Editing a minibinder against an MmcQ/YjbR family protein

A phenylalanine on a loop, next to an arginine, was the landmark of this site on the MmcQ/YjbR family DNA-binding protein from Amycolatopsis suaedae. None of these binders was made or tested, so all structures and binding outcomes are computed predictions.

Target: MPTIDDVRDLSLALPDTTEGTHFRMPSFEVGGKHFAVVQKGKNRVLLYLAESDGRSAIAKDPQAVSESIRRDKWEGVWVDLSSVKAPTLKKLVTLAHKTKSG

Starting binder: SKAVRELKARMDALADRVEYLFENGFINKKEASQILDKARFDIGEDSREYLEEGIDDYSPIFAKQEAVAAKVEALIKANQ

A model of the two together, with the target as the first chain:
């Protein structure tokens, strides 16, 4: 079962990634842009995926991956660390990083 | 940036009051984390959006923060 530490390790292994905080939530950034923000109290991570990628991820693992919509705009996906499989988490973290890299 | 600094100070003060609830046993660690993490995410994302859109008037964000702070103070009062 993946942990918040696994999210940190996966994120920091990616090129040009820095760890930050967003109102004391751990965040991971590339080029000054958040691609992952950890919500410790709910044991989940917000991944800033493009909508098509996020919808595909939800379809593949609807128990662990759900939409995050803010003010009627796509924001990304929530990944529940209590139910996601490690290979899925690695894939989605990598994809979020790619999305914000450029 | 003055609004962001004020918001951060207000959120730090909120965290201190939630810690008071936890240290006195009025809520457990999971409950304290849930209150703070939800408030930080909701309010922090509002702040990020305002910064991206160039909105300087944080009054709606301050009102949201004050509503959370009021709920925390009500919990403190209920346990005294």
């Amino acid at each position: 079962m993946p942990t918040i530490d696994d999210v940190r390790d996966l994120s920091l292994a990616l090129p040009d990634t820095t760890e930050g905080t967003h109102f004391r939530m751990p965040s991971f950034e590339v080029g000054g842009k958040h691609f992952a923000v950890v919500q410790k109290g709910k044991n989940r991570v917000l991944l800033y995926l493009a909508e098509s990628d996020g919808r595909s991820a939800i379809a593949k693992d609807p128990q662990a991956v759900s939409e995050s919509i803010r003010r009627d705009k796509w924001e990304g996906v929530w990944v529940d660390l209590s139910s996601v499989k490690a290979p899925t988490l690695k894939k989605l973290v990598t994809l979020a990083h790619k999305t914000k890299s450029g | 940036s003055k609004a962001v600094r004020e918001l951060k100070a207000r959120m730090d003060a909120l965290a201190d009051r939630v810690e008071y609830l936890f240290e006195n046993g009025f809520i457990n660690k999971k409950e304290a984390s849930q209150i703070l993490d939800k408030a930080r995410f909701d309010i922090g994302e509002d702040s990020r959006e305002y910064l991206e859109e160039g909105i300087d008037d944080y009054s709606p964000i301050f009102a949201k923060q004050e509503a959370v702070a009021a709920k925390v103070e009500a919990l403190i009062k209920a346990n005294q």

The binder had 80 residues in three helices. Its first helix lay against target Phe23 and Arg24, while its second ran across neighbouring strands toward target Arg70 and Arg71. Each mutant was compared with the parent, meaning the best design up to that point.

Predicted binding worsened with p.Arg40Met. Binder Arg40, on the second helix, had rested against target Arg24 and Met25. Methionine removed a positive charge next to Arg24, yet the mutant could not be placed confidently, so relieving that repulsion was apparently not enough.

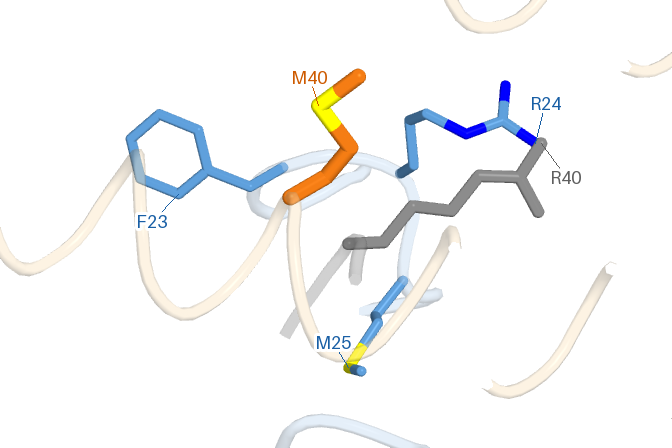
The p.Arg40Met edit near target Phe23, Arg24 and Met25, with the old side chain gray, the new one orange and target residues blue. Throughout, dashed lines are the polar contacts of just the one model drawn; the text goes by what most predictions agree on, which may be fewer bonds.

The p.Phe41Met + p.Glu45Arg mutant had a looser predicted hold than the parent. Binder Phe41 had nestled against target Met25, Leu46 and Trp78, and Glu45 had hydrogen-bonded to target His22 and Tyr48. No reliable arrangement emerged. Losing the ring or bringing a positive charge near target Arg70 could each have hurt.

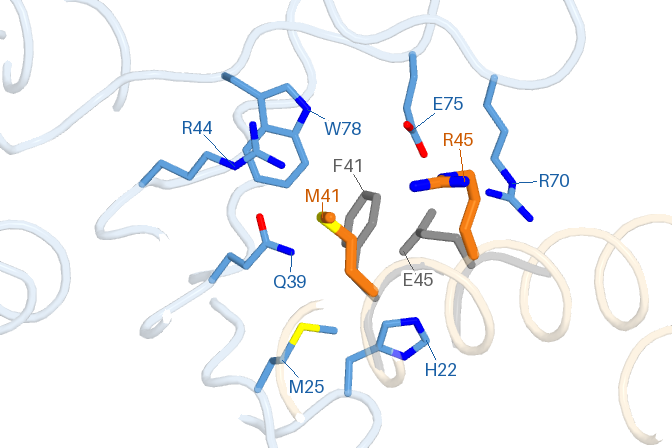
The p.Phe41Met + p.Glu45Arg mutant overlaid on the parent's pose, near target Met25, Arg70, Glu75 and Trp78.

The p.Lys8Glu mutant probably bound better in the model, and became the parent. Either side chain at this first-helix position leaned on target Phe23. Binder Ile43 now joined that packing, Arg40 no longer crowded the charge of target Arg24, and Glu45 lost its bond to target His22. An acid may have suited the neighbourhood of Arg24.

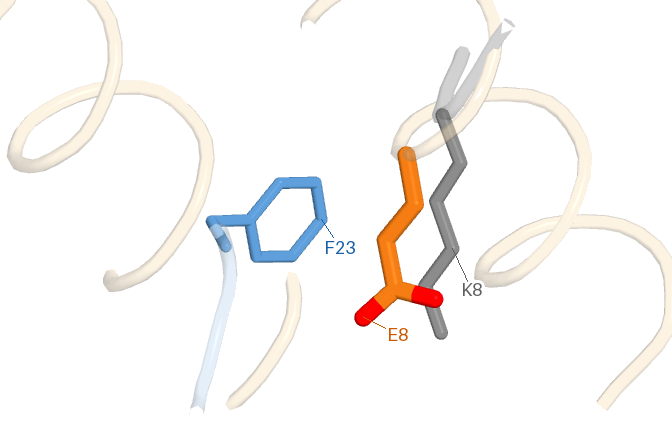
The p.Lys8Glu edit beside target Phe23.

Computed binding fell sharply with p.Ala9Glu + p.Lys29Asn + p.Glu66Asp. These positions, one on each helix, had made no steady contact with the target, and the contacts did not explain why the docking became uncertain.

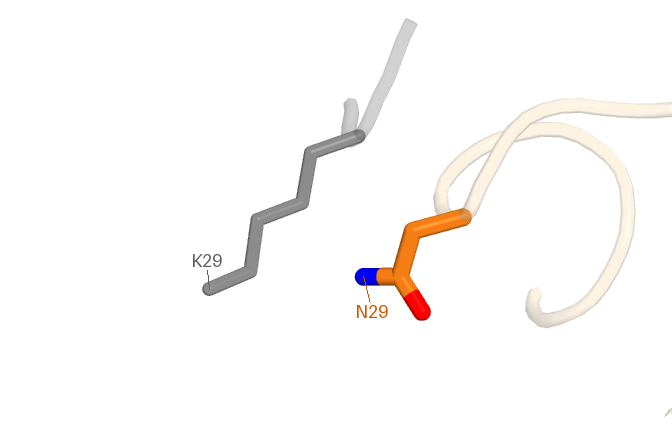
The p.Lys29Asn edit, with no target residue close enough to draw.

Against the parent, p.Arg40His gave a much looser modelled grip. Arginine had lain along target Arg24, whereas the histidine mutant found no convincing placement. The shorter side chain perhaps fitted poorly in this background.

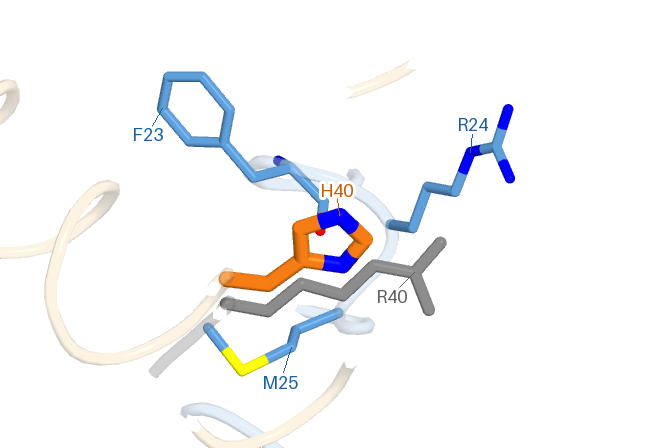
The p.Arg40His edit near target Phe23, Arg24 and Met25.

The p.Arg48Gln mutant was predicted to bind far worse. Binder Arg48, on the second helix, had lain against target Tyr48 and formed a salt bridge with target Glu75. Neutral glutamine could not supply that charge pairing, a likely reason the complex became uncertain.

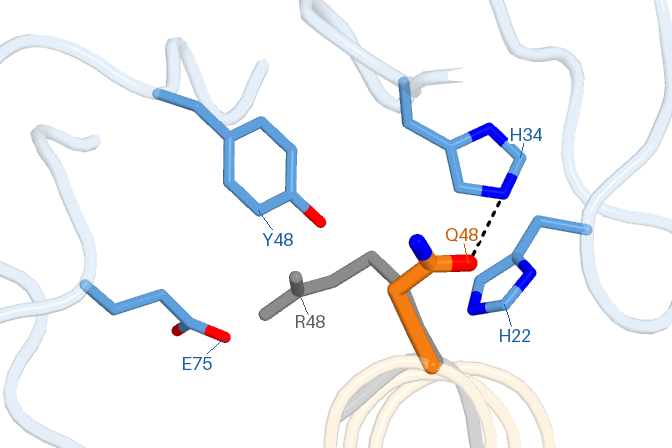
The p.Arg48Gln edit near target His22, His34, Tyr48 and Glu75.

Predicted binding improved greatly with p.Ala15Ser + p.Lys38Asp, and both edits were carried forward. Neither old residue had touched the target steadily, nor did Ser15. Asp38, on the second helix, gained a salt bridge with target Lys42, plausibly helping by replacing a like charge with an opposite one. Binder Glu8 also bonded to the target Phe23 backbone, while Arg40 again approached the charge of target Arg24.

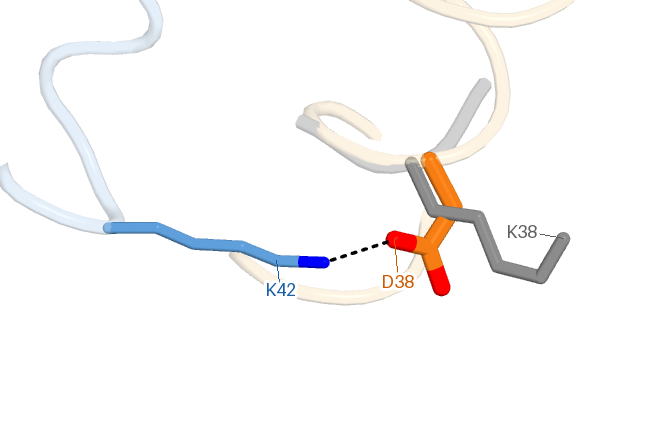
The p.Lys38Asp edit beside target Lys42.

The modelled hold of p.Asp12Tyr + p.Glu45Leu + p.Glu52Gln was far looser than the parent's. Binder position 12 traded a salt bridge with target Arg24 for simple packing. Leu45 still touched target Arg70 but lost the hydrogen bond to Tyr48, and Gln52 gave up a bond to the target His34 backbone. Several contacts with target Phe23 also vanished. New contacts around target Val37 and Gln39 seemingly could not compensate.

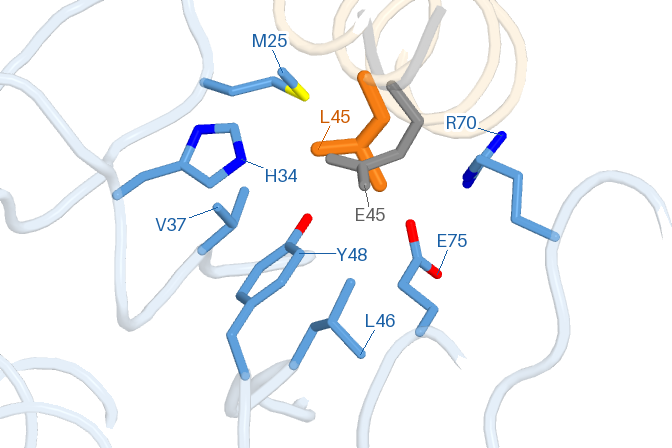
The p.Glu45Leu edit near target Tyr48, Arg70 and Glu75.

The p.Val4Asn + p.Leu7Lys + p.Lys64Asn mutant probably bound far worse, going by the prediction, and had no dependable placement. Binder Val4 and Leu7 had covered target Phe23, a job polar side chains generally do poorly. That may have outweighed any benefit from removing third-helix Lys64 near target Arg70 and Arg71.

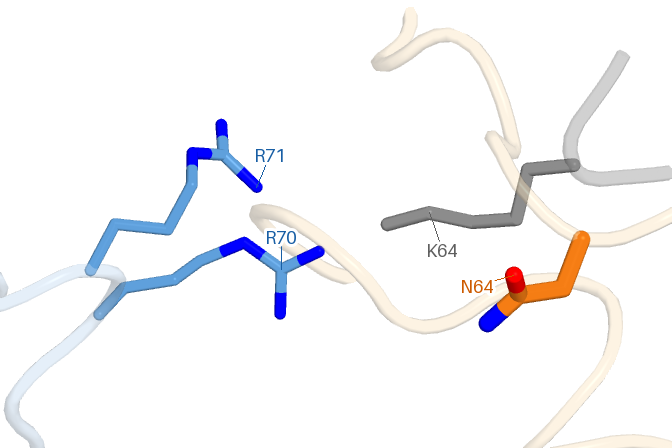
The p.Lys64Asn edit overlaid on the parent's pose, near target Arg70 and Arg71.

Expected binding dropped steeply with p.Glu45Ile + p.Leu51Pro + p.Glu52Asn. The two glutamates had hydrogen-bonded to target Tyr48 and the His34 backbone, while binder Leu51 had only grazed target His22. The mutant's position was unresolved. Isoleucine could not keep the Tyr48 bond, and proline may have disrupted the second helix.

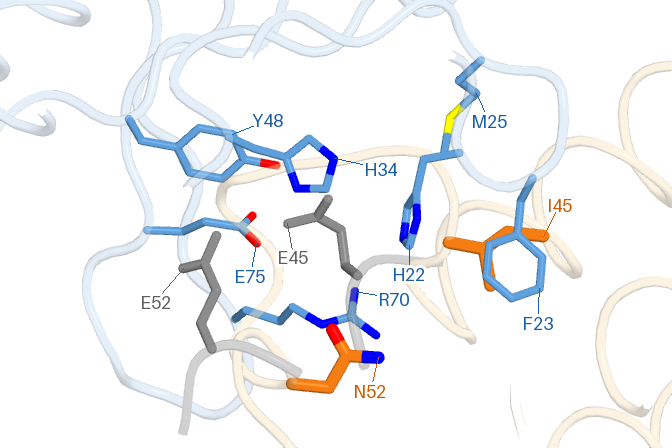
The p.Glu45Ile and p.Glu52Asn edits overlaid on the parent's pose, near target His34, Tyr48, Arg70 and Glu75.

On the current parent, p.Arg40His loosened the predicted hold. Histidine kept arginine's packing against target Phe23 and Arg24 without the charge clash. However, binder Glu8 lost its bond to the Phe23 backbone, which may have offset that relief and the easing of a repulsion between binder Glu49 and target Glu75.

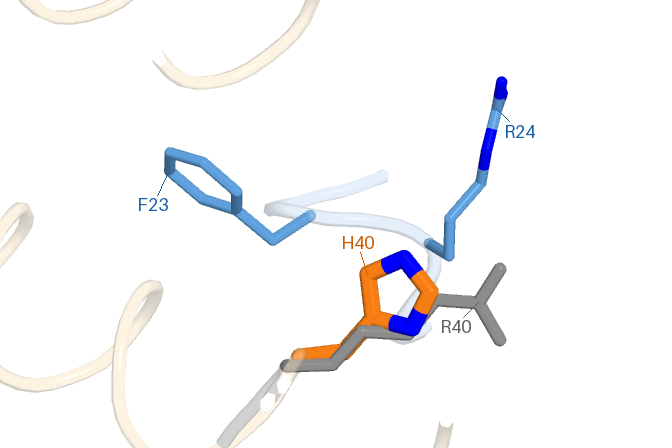
The p.Arg40His edit beside target Phe23 and Arg24.

The p.Leu51Gln mutant was computed to bind far worse. Both side chains merely brushed target His22, so the contacts offered no explanation. Leucine may have supported the binder's own fold.

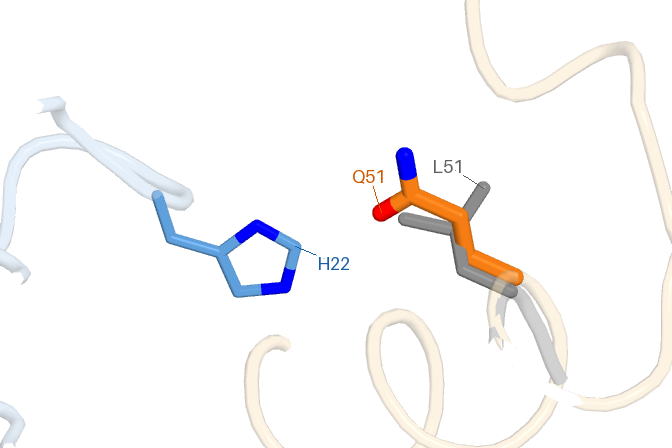
The p.Leu51Gln edit near target His22.

Modelled binding worsened greatly with p.Asp12Ser. On the first helix, the salt bridge with target Arg24 became a neutral hydrogen bond. Since this edit came alone, it suggested that the negative charge itself mattered.

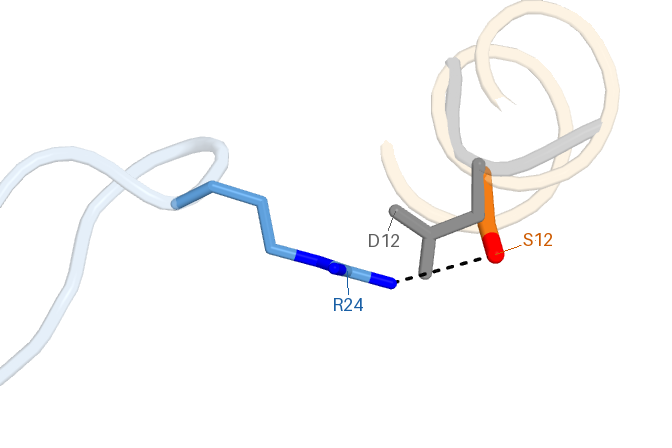
The p.Asp12Ser edit beside target Arg24.

Compared with the parent, p.Leu7Phe + p.Phe41Asn had a far weaker predicted grip. Binder Leu7 had touched target Phe23, and Phe41 had covered target Met25, Leu46 and Trp78. No trustworthy complex resulted. Small, polar asparagine was a poor match for that greasy patch, though the bulkier residue at 7 could also have interfered.

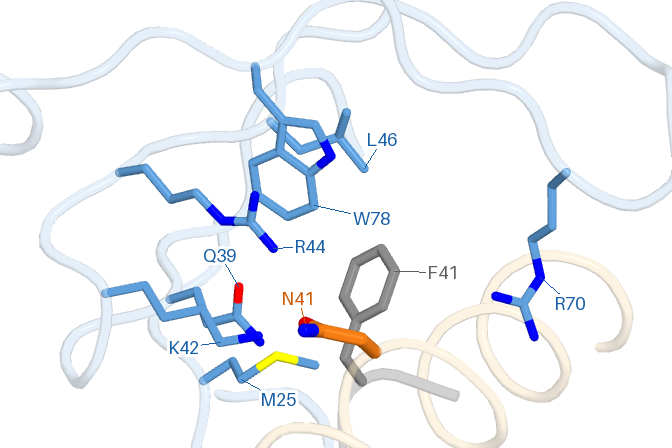
The p.Phe41Asn edit overlaid on the parent's pose, near target Met25, Leu46 and Trp78.

The p.Val4Tyr + p.Arg40His + p.Ser47Val mutant probably bound better in the prediction, and became the parent. Binder positions 4 and 47 had touched only target Phe23. Now both also packed against target His22, with Tyr4 adding a hydrogen bond to it. His40 stayed against target Phe23 and Arg24. Binder Ser15 gained a bond to Arg24, while Glu8 lost its backbone bond. Since histidine alone had hurt, the fuller coverage from the other two edits likely drove the gain, though they were never separated.

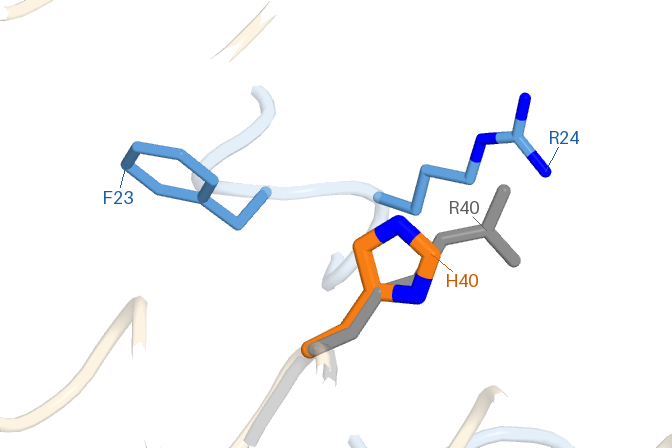
The p.Arg40His edit against target Phe23 and Arg24.

Computed binding declined with p.Tyr4Ile + p.Asp12Asn + p.Phe41Tyr. Binder Ile4 lost target His22 and scarcely reached Phe23, and Asn12 reduced the salt bridge with target Arg24 to a hydrogen bond. Tyr41 bonded to target Ser68 and Glu75 and kept Trp78, but left Met25 and Leu46. Binder Asp37 gained a bond to the target Gly41 backbone. The new hydrogen bonds apparently did not repay these losses.

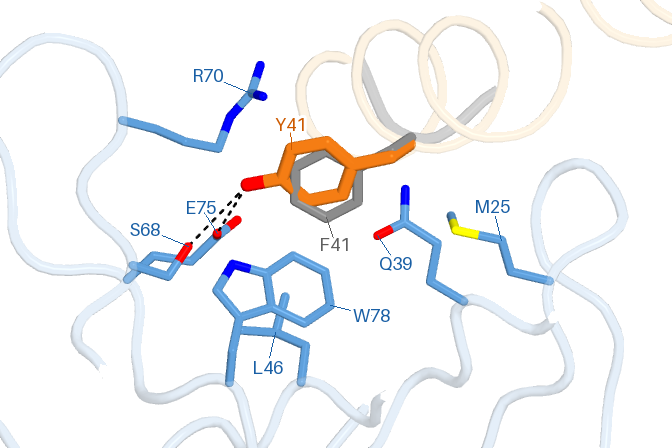
The p.Phe41Tyr edit near target Met25, Leu46, Ser68, Glu75 and Trp78.

The predicted hold of p.Asp38Gln was looser than the parent's. Glutamine made no steady contact where aspartate had paired with target Lys42, and binder Asp37 lost its backbone hydrogen bond with target Gln39. This single edit supported the value of an acid at 38.

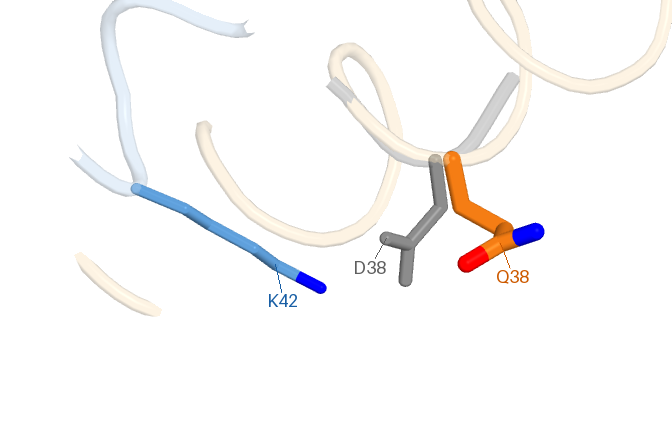
The p.Asp38Gln edit near target Lys42.

The p.Tyr4Val + p.Lys30Pro + p.Ala70Lys mutant probably bound worse in the model. Binder Val4 gave up tyrosine's contacts with target His22 and only skimmed Phe23. Binder positions 30 and 70 had no steady target contact before or after, so the lost ring was the visible suspect, although proline might have strained the second helix.

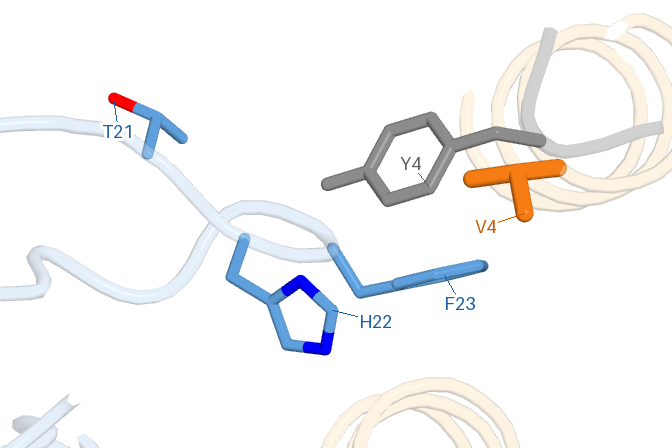
The p.Tyr4Val edit near target Thr21, His22 and Phe23.

Predicted binding worsened greatly with p.Tyr4Met + p.His40Ser + p.Glu53Asn, and the mutant could not be docked with confidence. Binder Tyr4 and His40 had both pressed on target Phe23, also reaching His22 and Arg24 respectively, while Glu53 had no steady contact. Removing both rings plausibly left that loop poorly covered.

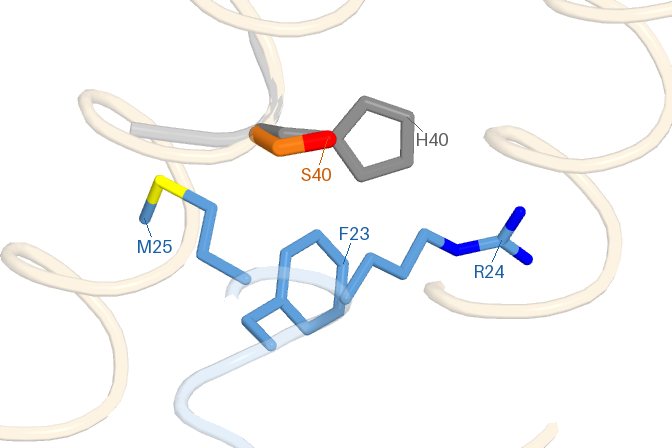
The p.His40Ser edit near target Phe23, Arg24 and Met25.

The best design overall carried p.Val4Tyr + p.Lys8Glu + p.Ala15Ser + p.Lys38Asp + p.Arg40His + p.Ser47Val. It was predicted to bind far better than the start, with a confidently modelled interface.

Final binder: SKAYRELEARMDALSDRVEYLFENGFINKKEASQILDDAHFDIGEDVREYLEEGIDDYSPIFAKQEAVAAKVEALIKANQ

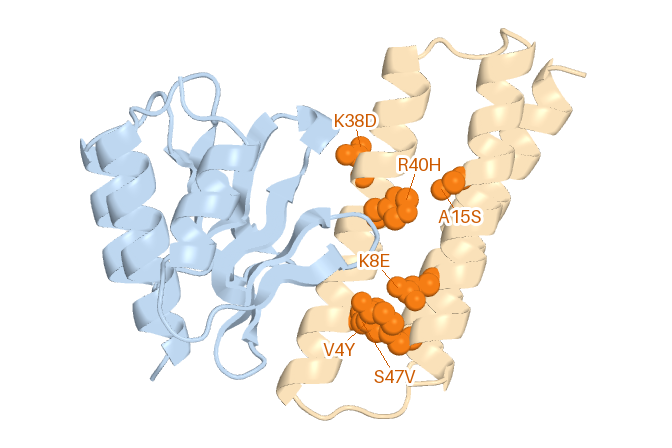
The final complex, with the target pale blue, the binder pale orange and side chains that differ from the start as orange spheres.

The predictions favored enclosing target Phe23 with binder Tyr4, Leu7, Met11, Ile43 and Val47, joined by Glu8 and His40, with Tyr4 and Val47 also reaching target His22. Histidine at 40 was favored only alongside those last two. Binder Phe41 suited the hydrophobic patch of target Met25, Leu46 and Trp78, though it was never edited alone.

Around that packing, the predictions favored matched charges: binder Asp12 for target Arg24, Asp38 for Lys42 and Arg48 for Glu75. Binder Glu45 bonded to target Tyr48, while Asp42, Asp46 and Glu49, all left unedited, met the target's Arg70 and Arg71 pair. The changes to avoid were neutralizing positions 12, 38 or 48, replacing Leu51 with glutamine and, on evidence from combined edits only, shrinking Tyr4, replacing Phe41 or Glu45, or putting proline into the second helix.